# Reading a nanobody interface on peptidase S16, residue by residue

Our target was peptidase S16 from Alphaproteobacteria: MTTSPVVAADTLSPTIPVFPLSGALLLPRGELPLHIFEQRYRDMVRDSASAHGLIGMIQPTEPEWTSERPDLYRIGCVGRVSGLRETDDGRYYLTLIGLCRYSVVEELPMAHGYREVVANYEHFLSDLDPPPPSGANREELLAALRNYLDARELETDWTQIGGVDEETLINALAMMCPFDPREKQALLEAPSLAERSEALIALFKMGGMIASGDGPSLLQ

Our starting binder was this 122-residue nanobody: EVQLVESGGGVVQPGRSLRLSCAASGFTFSVYSMHWVRQAPGKGLEWIGNIWQLILALYNPSLKSLVTISRDDSTNTLYLQMNSLRAEDTAIYYCARELGNYGFSIGPLDYWGKGTLVTVSS

Here is the predicted structure of the unmutated complex.
């Protein structure tokens, strides 16, 4: 990558709209596809696309149904809107490209039907650069993943996984695997790739021992 | 516009293998979970499995020994390899895109292909 991370930092808005979504995780350089159908979030997407193009992903601390406006975790990740398409009936499809984690300084008064925060990026600015090799134990991670998948009677293309770089592998697993919201938050807040990898290993070992997976019931 | 086009169906003899393809366009294929689903005559839909960003393929336990799902992000193509086909594998086979990235928890499938018919007959 030859693009300057300093340019990306210059585009980080101190105020961002947030999309609270339990179980959804965005990490730097990760890509999160979204389908936006609720009016307030369609307004959020339209407003953001007309301005800085940023949306902050963040988890609520309680399931959305427990409160009209549940408290938010303190740390999220800002993404840049990419690939924005509007359907004939006004819904949006887009991909968020993860840029940088942030901490919430304060939540602004609601003015537009969606939540906004003052974000502090200072402790996470290293996210703007691809990390150096971390020394994470790739063999242990893949072994734990294999056991996790075996316990669930699942398979993957191990040849393709072998070719994936360290950051992409670790962060994709953190984003994609069905950990509960607290586990997702711990993965987001991990201070390094090596520590995120160790957390994944632990989660895979626990899930491999006790998980029983069926194919999802989406058919009817 | 999102489009998914299945191909590779047809009539095959029992015990043979068949590979189906799904050509995707109109979205960033590489970041979506993609699924195979089938529907036998007079039956409901049966989920076969999915695959994420080349990392994980997940399968219906009843079918896992018979099928392999793969994807090629450079050509935006999803594949279903089926082996040792039986008459009960006769079905319309659909590829579908998952709404959002829910990992092992399947979100709704928002776009479907028109399907390709596989008939297993002696």
């Amino acid at each position: 990558m030859t693009t300057s991370p300093v340019v990306a930092a210059d585009t980080l808005s101190p105020t961002i709209p947030v999309f609270p979504l339990s179980g959804a995780l965005l990490l730097p350089r990760g890509e999160l596809p979204l389908h936006i159908f609720e009016q307030r979030y369609r307004d959020m997407v339209r407003d953001s696309a007309s301005a800085h193009g940023l949306i902050g992903m963040i988890q609520p601390t309680e399931p959305e149904w427990t409160s009209e406006r549940p408290d938010l975790y303190r740390i999220g990740c800002v993404g840049r809107v990419s690939g924005l398409r509007e359907t004939d009936d006004g819904r949006y499809y887009l991909t968020l490209i993860g840029l940088c984690r942030y901490s919430v300084v304060e939540e602004l008064p609601m003015a537009h039907g969606y939540r906004e925060v003052v974000a502090n990026y200072e402790h996470f600015l290293s996210d703007l650069d691809p990390p150096p090799p971390s020394g994470a134990n790739r063999e242990e991670l893949l072994a734990a993943l294999r056991n996790y998948l075996d316990a669930r009677e699942l398979e993957t293309d191990w040849t393709q996984i072998g070719g994936v770089d360290e950051e992409t592998l670790i962060n994709a697993l953190a984003m994609m695997c069905p950990f509960d919201p607290r586990e997702k938050q711990a993965l987001l807040e991990a201070p390094s790739l090596a520590e995120r990898s160790e957390a994944l290993i632990a989660l895979f070992k626990m899930g491999g021992m006790i998980a029983s997976g069926d194919g999802p019931s989406l058919l009817q | 516009e999102v489009q998914l086009v299945e191909s590779g169906g047809g009539v095959v003899q029992p015990g043979r293998s068949l590979r189906l393809s799904c050509a995707a366009s109109g979205f960033t294929f590489s970041v979506y979970s993609m699924h195979w689903v089938r529907q036998a005559p007079g039956k409901g839909l049966e989920w076969i499995g999915n695959i994420w960003q080349l990392i994980l393929a997940l399968y219906n336990p009843s079918l896992k020994s018979l099928v392999t799902i793969s994807r090629d992000d450079s050509t935006n193509t999803l594949y279903l390899q089926m082996n040792s086909l039986r008459a009960e594998d006769t079905a319309i086979y659909y590829c579908a895109r998952e709404l959002g990235n829910y990992g092992f928890s399947i979100g709704p499938l928002d776009y479907w292909g028109k399907g390709t018919l596989v008939t297993v007959s002696s």

Let's look first at the site. The binder's CDR2 lay along the target loop around Leu154, Glu155 and Thr156, and reached helical residues such as Leu149 and Met176. CDR1 and part of CDR3 rested on target strands carrying Pro33, His35 and Tyr93. Numbering is sequential along each chain and follows no antibody scheme.

All the structures and outcomes you will meet were predicted by a model, and real binding may differ.

## 1. p.Ile106Pro

We began in CDR3, where the binder's Ile106 rested against the target's Pro216. With proline there, the modelled interface improved, and this variant became the current lead.

Pro106 only grazed target Ser212 and Asp214, but the binder repositioned. Its Leu54 reached target Val164 and Leu173, while its Gly103 lost a backbone hydrogen bond to target Met176. Proline restricts the backbone, so the benefit may have come through loop shape.

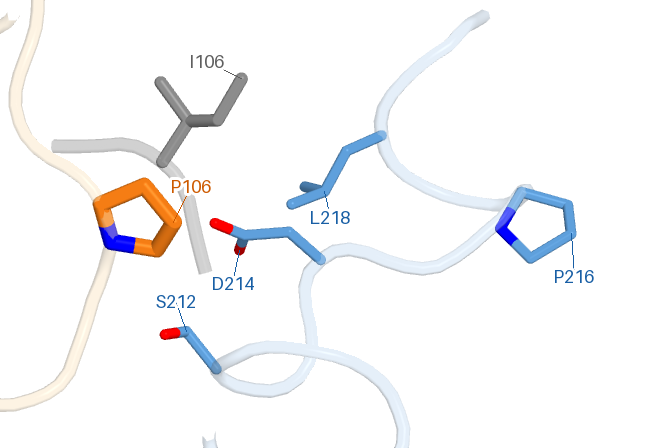
Here p.Ile106Pro appears with the old side chain gray, the new one orange, and target Ser212, Asp214, Pro216 and Leu218 blue. Here and below, any dashes link polar atoms that lie close in one sampled model; a bond that most other predictions lack is treated as absent in the text.

## 2. p.Phe104Gln

Nearby, binder Phe104 touched target Gly23, Pro178, Phe179 and Lys184. Glutamine left predicted affinity about level, so the current lead stayed.

Gln104 just brushed Gly23 and Pro178. As the binder moved, its Leu56 left target Leu149 and its Trp47 met target Leu154; such losses and gains perhaps cancelled.

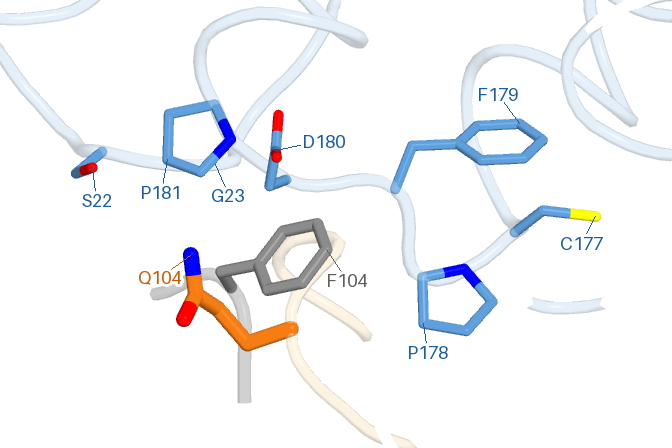
The p.Phe104Gln substitution is shown near target Gly23, Pro178 and Phe179.

## 3. p.Leu58Tyr

Now turn to CDR2, where binder Leu58 leaned on target Leu154. Tyrosine came out behind in the prediction and was dropped.

The model could not place this variant reliably, leaving no contacts to interpret. A rigid ring may have been awkward beside the target loop.

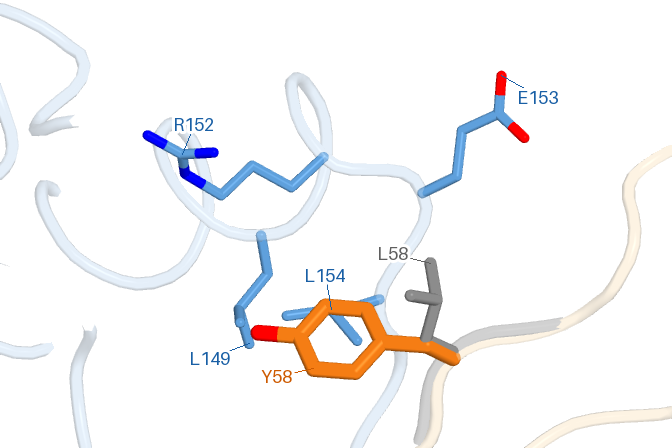
The p.Leu58Tyr variant is laid onto the earlier design's pose, beside target Leu149, Arg152, Glu153 and Leu154.

## 4. p.Leu58Arg

This step exchanged the same leucine, still against target Leu154, for arginine. Predicted affinity rose sharply, and the substitution joined Pro106 in the current lead.

Arg58 kept the Leu154 contact and hydrogen-bonded to the backbone of target Arg152. The binder also shifted, letting its Thr28 bond to target Thr95. Arginine plausibly suited this spot because its flexible stem can lie against leucine while its tip reaches a backbone carbonyl.

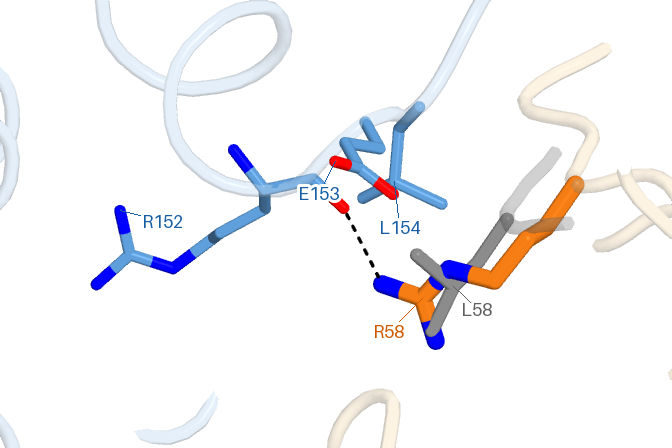
Target Arg152, Glu153 and Leu154 are drawn around p.Leu58Arg.

## 5. p.Leu54Tyr

Binder Leu54 sat among target Val164, Leu169, Ala172 and Leu173, with its backbone hydrogen-bonded to Thr156. Tyrosine was predicted to impair binding severely, and leucine stayed.

No trustworthy arrangement of the complex emerged. The likely difficulty was fitting a large, hydroxyl-tipped ring into a compact hydrophobic pocket.

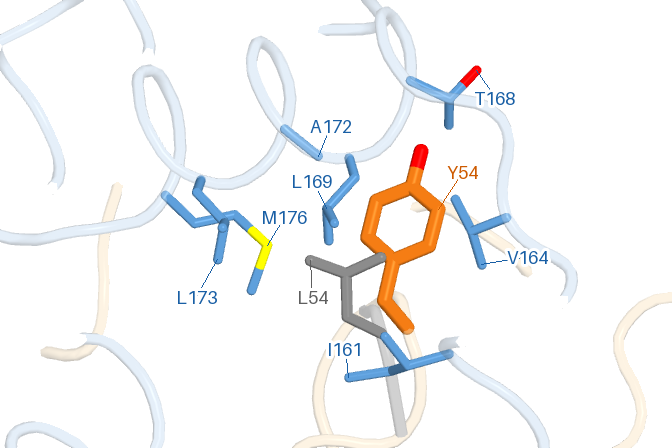
This view shows p.Leu54Tyr with target Val164, Leu169, Ala172 and Leu173.

## 6. p.Ile55Ser

Next door, binder Ile55 touched target Asp157 and Gln160 and also bonded to Thr156 through its backbone. Serine came out ahead in the prediction and was carried forward.

Ser55 preserved the backbone bond and added a hydrogen bond to Gln160. These polar neighbours may have suited a hydroxyl better than a branched hydrocarbon.

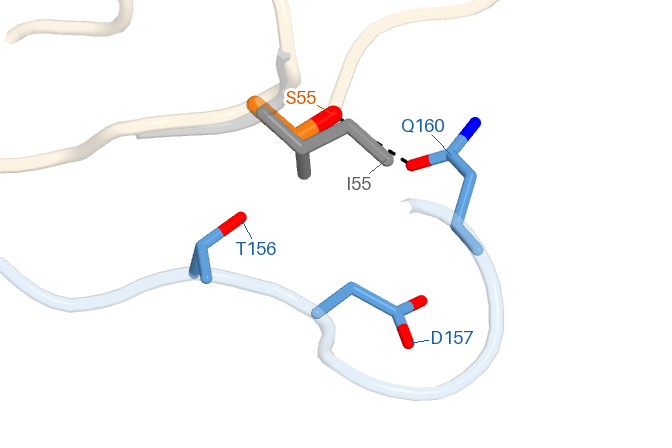
Target Thr156, Asp157 and Gln160 frame p.Ile55Ser.

## 7. p.Tyr32Phe

Over in CDR1, binder Tyr32 lay against target Pro33. What happened without its hydroxyl? Predicted affinity fell, and the current lead kept tyrosine.

Phenylalanine still touched Pro33, so the contacts did not explain the loss.

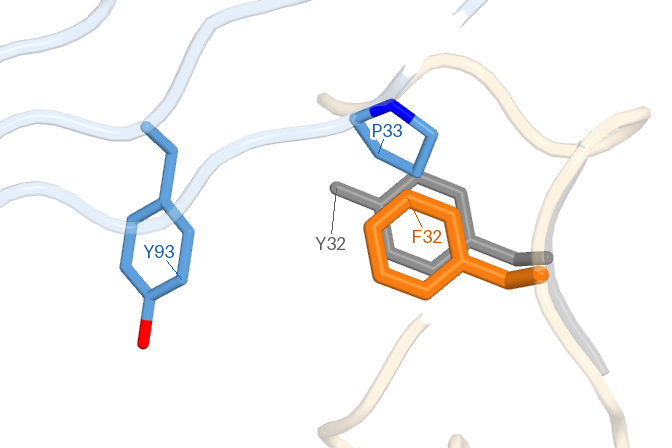
Here p.Tyr32Phe is seen beside target Pro33 and Tyr93.

## 8. p.Phe104Met

By now, binder Phe104 contacted target Leu154, Cys177 and Pro178. Methionine made little difference to predicted binding and was not adopted.

Met104 touched target Met176, Cys177 and Pro178 and formed a backbone hydrogen bond with Met176. Meanwhile, binder Tyr102 reached target Leu21 and Ala24, but binder Arg58 lost its bond to target Arg152. This looked like an even trade.

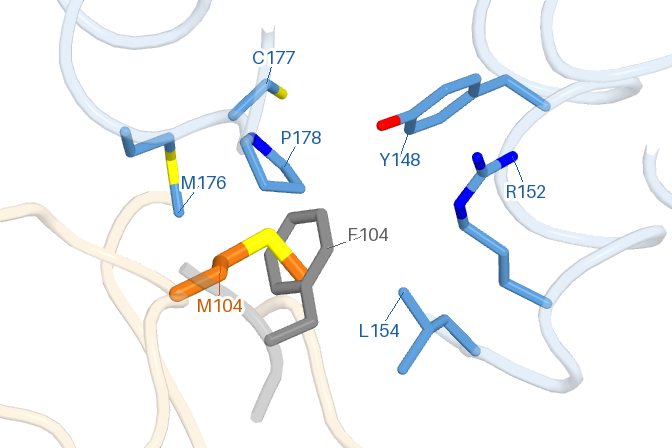
The p.Phe104Met substitution is drawn with target Leu154, Met176, Cys177 and Pro178.

## 9. p.Trp52Val

Binder Trp52 spanned target Leu154 and Met176. With valine, the modelled interface deteriorated badly, so tryptophan remained.

Val52 scarcely reached Met176, the binder moved, and its Phe104 came away from target Leu154. The broad indole ring had probably filled space that supported neighbouring contacts too.

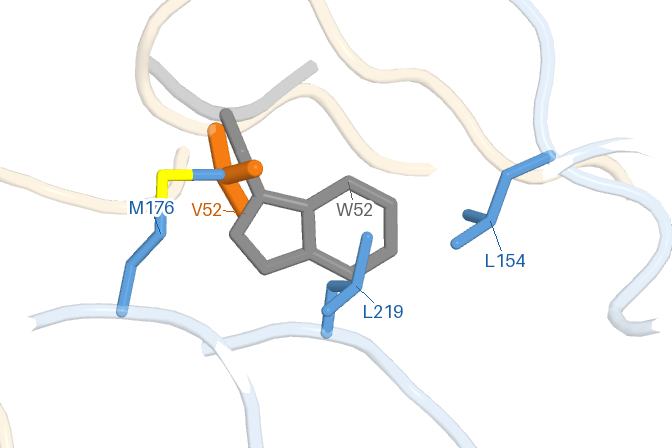
Target Leu154, Met176 and Leu219 accompany p.Trp52Val.

## 10. p.Arg58Asn

Recall that binder Arg58 touched target Leu154 and bonded to the Arg152 backbone. Asparagine was predicted to destabilize the complex and was set aside.

Asn58 retained the Leu154 contact but lost the bond, presumably for lack of reach. A restored backbone bond between binder Gly103 and target Met176 apparently did not compensate.

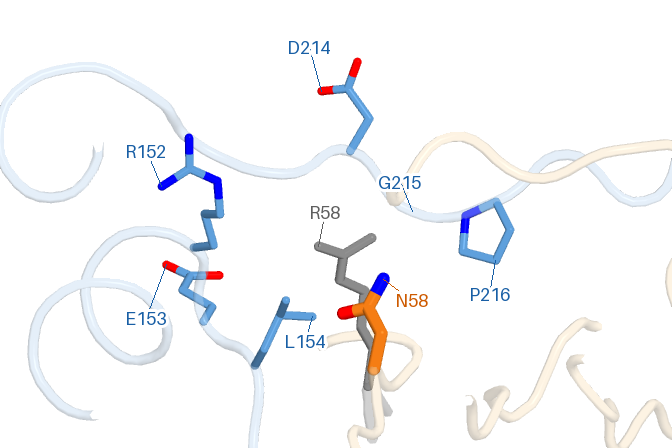
This close-up places p.Arg58Asn near target Arg152, Glu153 and Leu154.

## 11. p.Arg58Trp

Tryptophan then took arginine's place beside target Arg152 and Leu154. It came out far behind the current lead in the prediction.

Trp58 touched target Leu154 and Pro216 without bonding to Arg152. The binder shifted, breaking its Thr28 bond to target Thr95 and its Lys64 salt bridge with target Glu155. Together with the tyrosine result, this suggested that aromatic bulk fitted poorly here.

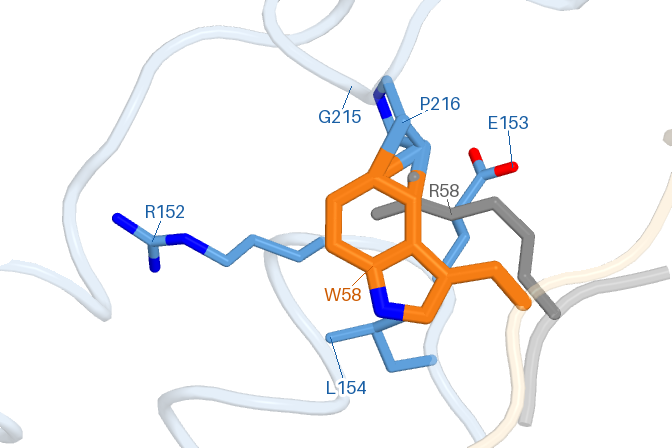
Here p.Arg58Trp appears with target Arg152, Leu154 and Pro216.

## 12. p.Tyr59Arg

Binder Tyr59 rested on target Glu155. With arginine there, predicted affinity held roughly steady, and the current lead was unchanged.

Arg59 formed a salt bridge with Glu155, but binder Lys64 lost its own. One positive partner seemingly just replaced another.

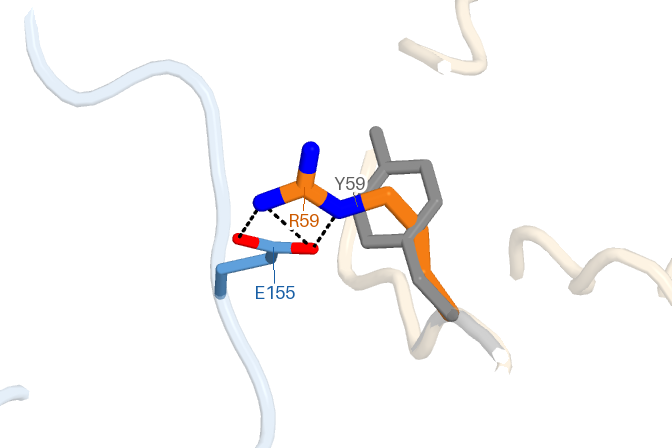
Target Glu155 is shown alongside p.Tyr59Arg.

## 13. p.Ser55Tyr

Binder Ser55 hydrogen-bonded to target Gln160 and, through its backbone, to Thr156. Tyrosine finished about even in the prediction, so serine stayed.

Tyr55 kept the backbone bond and lay against target Gln160 and Ile161. Neither small size nor the Gln160 hydrogen bond therefore seemed essential. Both residues carry a hydroxyl and lack isoleucine's branch next to the backbone, which may have mattered more.

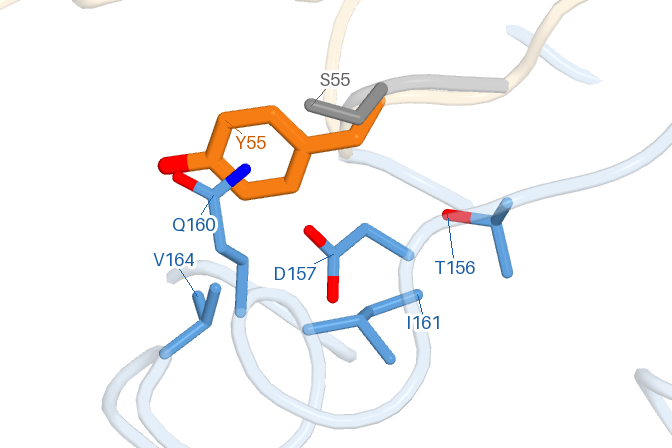
The p.Ser55Tyr substitution is pictured with target Thr156, Gln160 and Ile161.

## 14. p.Leu54Ile

In the current lead, Leu54 nestled among target Ile161, Val164, Leu169, Ala172 and Leu173. Its isomer, isoleucine, was predicted to impair binding and was not kept.

Ile54 held the backbone bond to target Thr156 and touched Ile161, Leu173 and Met176, but lost Val164, Leu169 and Ala172. Branching closer to the backbone probably left part of the pocket unfilled.

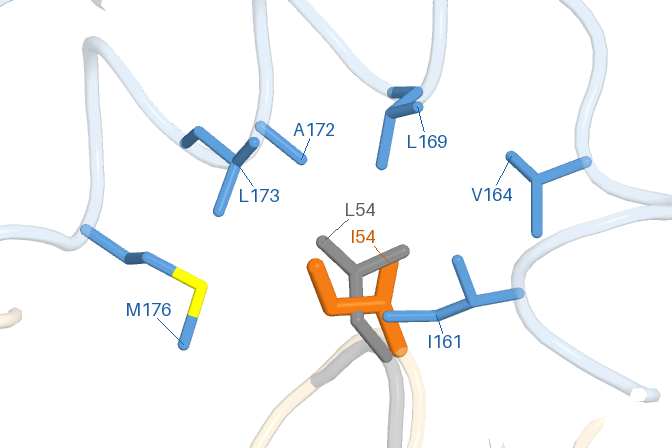
Target Ile161, Val164, Leu169, Ala172, Leu173 and Met176 surround p.Leu54Ile.

## 15. p.Leu54Gly

Glycine removed the binder's Leu54 side chain from that same hydrophobic cluster. Predicted affinity fell steeply, and the current lead stood.

The model found no dependable placement for this variant. An emptied pocket and a floppier loop were both plausible causes.

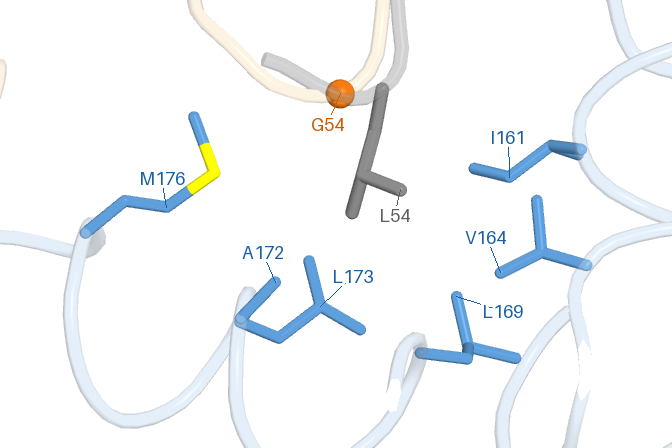
The p.Leu54Gly variant is overlaid on the earlier design's pose, with target Ile161, Val164, Leu169, Ala172 and Leu173.

## What this target wants from a binder

The best design overall combined p.Ile55Ser/p.Leu58Arg/p.Ile106Pro: EVQLVESGGGVVQPGRSLRLSCAASGFTFSVYSMHWVRQAPGKGLEWIGNIWQLSLARYNPSLKSLVTISRDDSTNTLYLQMNSLRAEDTAIYYCARELGNYGFSPGPLDYWGKGTLVTVSS

It came out far ahead of the start in the prediction, with a confidently modelled interface.

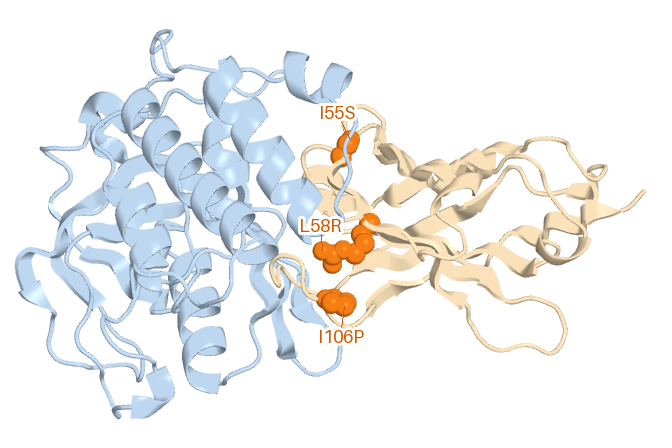
The whole final complex shows the target in pale blue and the binder in pale orange, with side chains that differ from the start as orange spheres.

So what should you take away? The predictions favored a CDR2 whose backbone bonded to target Glu155 and Thr156, supported by well-matched side chains. These were a broad tryptophan at binder position 52, leucine in the hydrophobic pocket at 54, and a long, flexible hydrogen-bond donor, arginine, at 58. They also preferred serine or tyrosine at 55, tyrosine at 32 and proline at 106. Positions 59 and 104 tolerated the substitutions tried, without clear gain.

The predictions argued against shrinking binder position 52, changing the size or branching of 54, placing an aromatic ring or a short amide at 58, and removing the hydroxyl at 32. And whenever a substitution adds an attractive contact, check what the rest of the modelled interface gave up for it.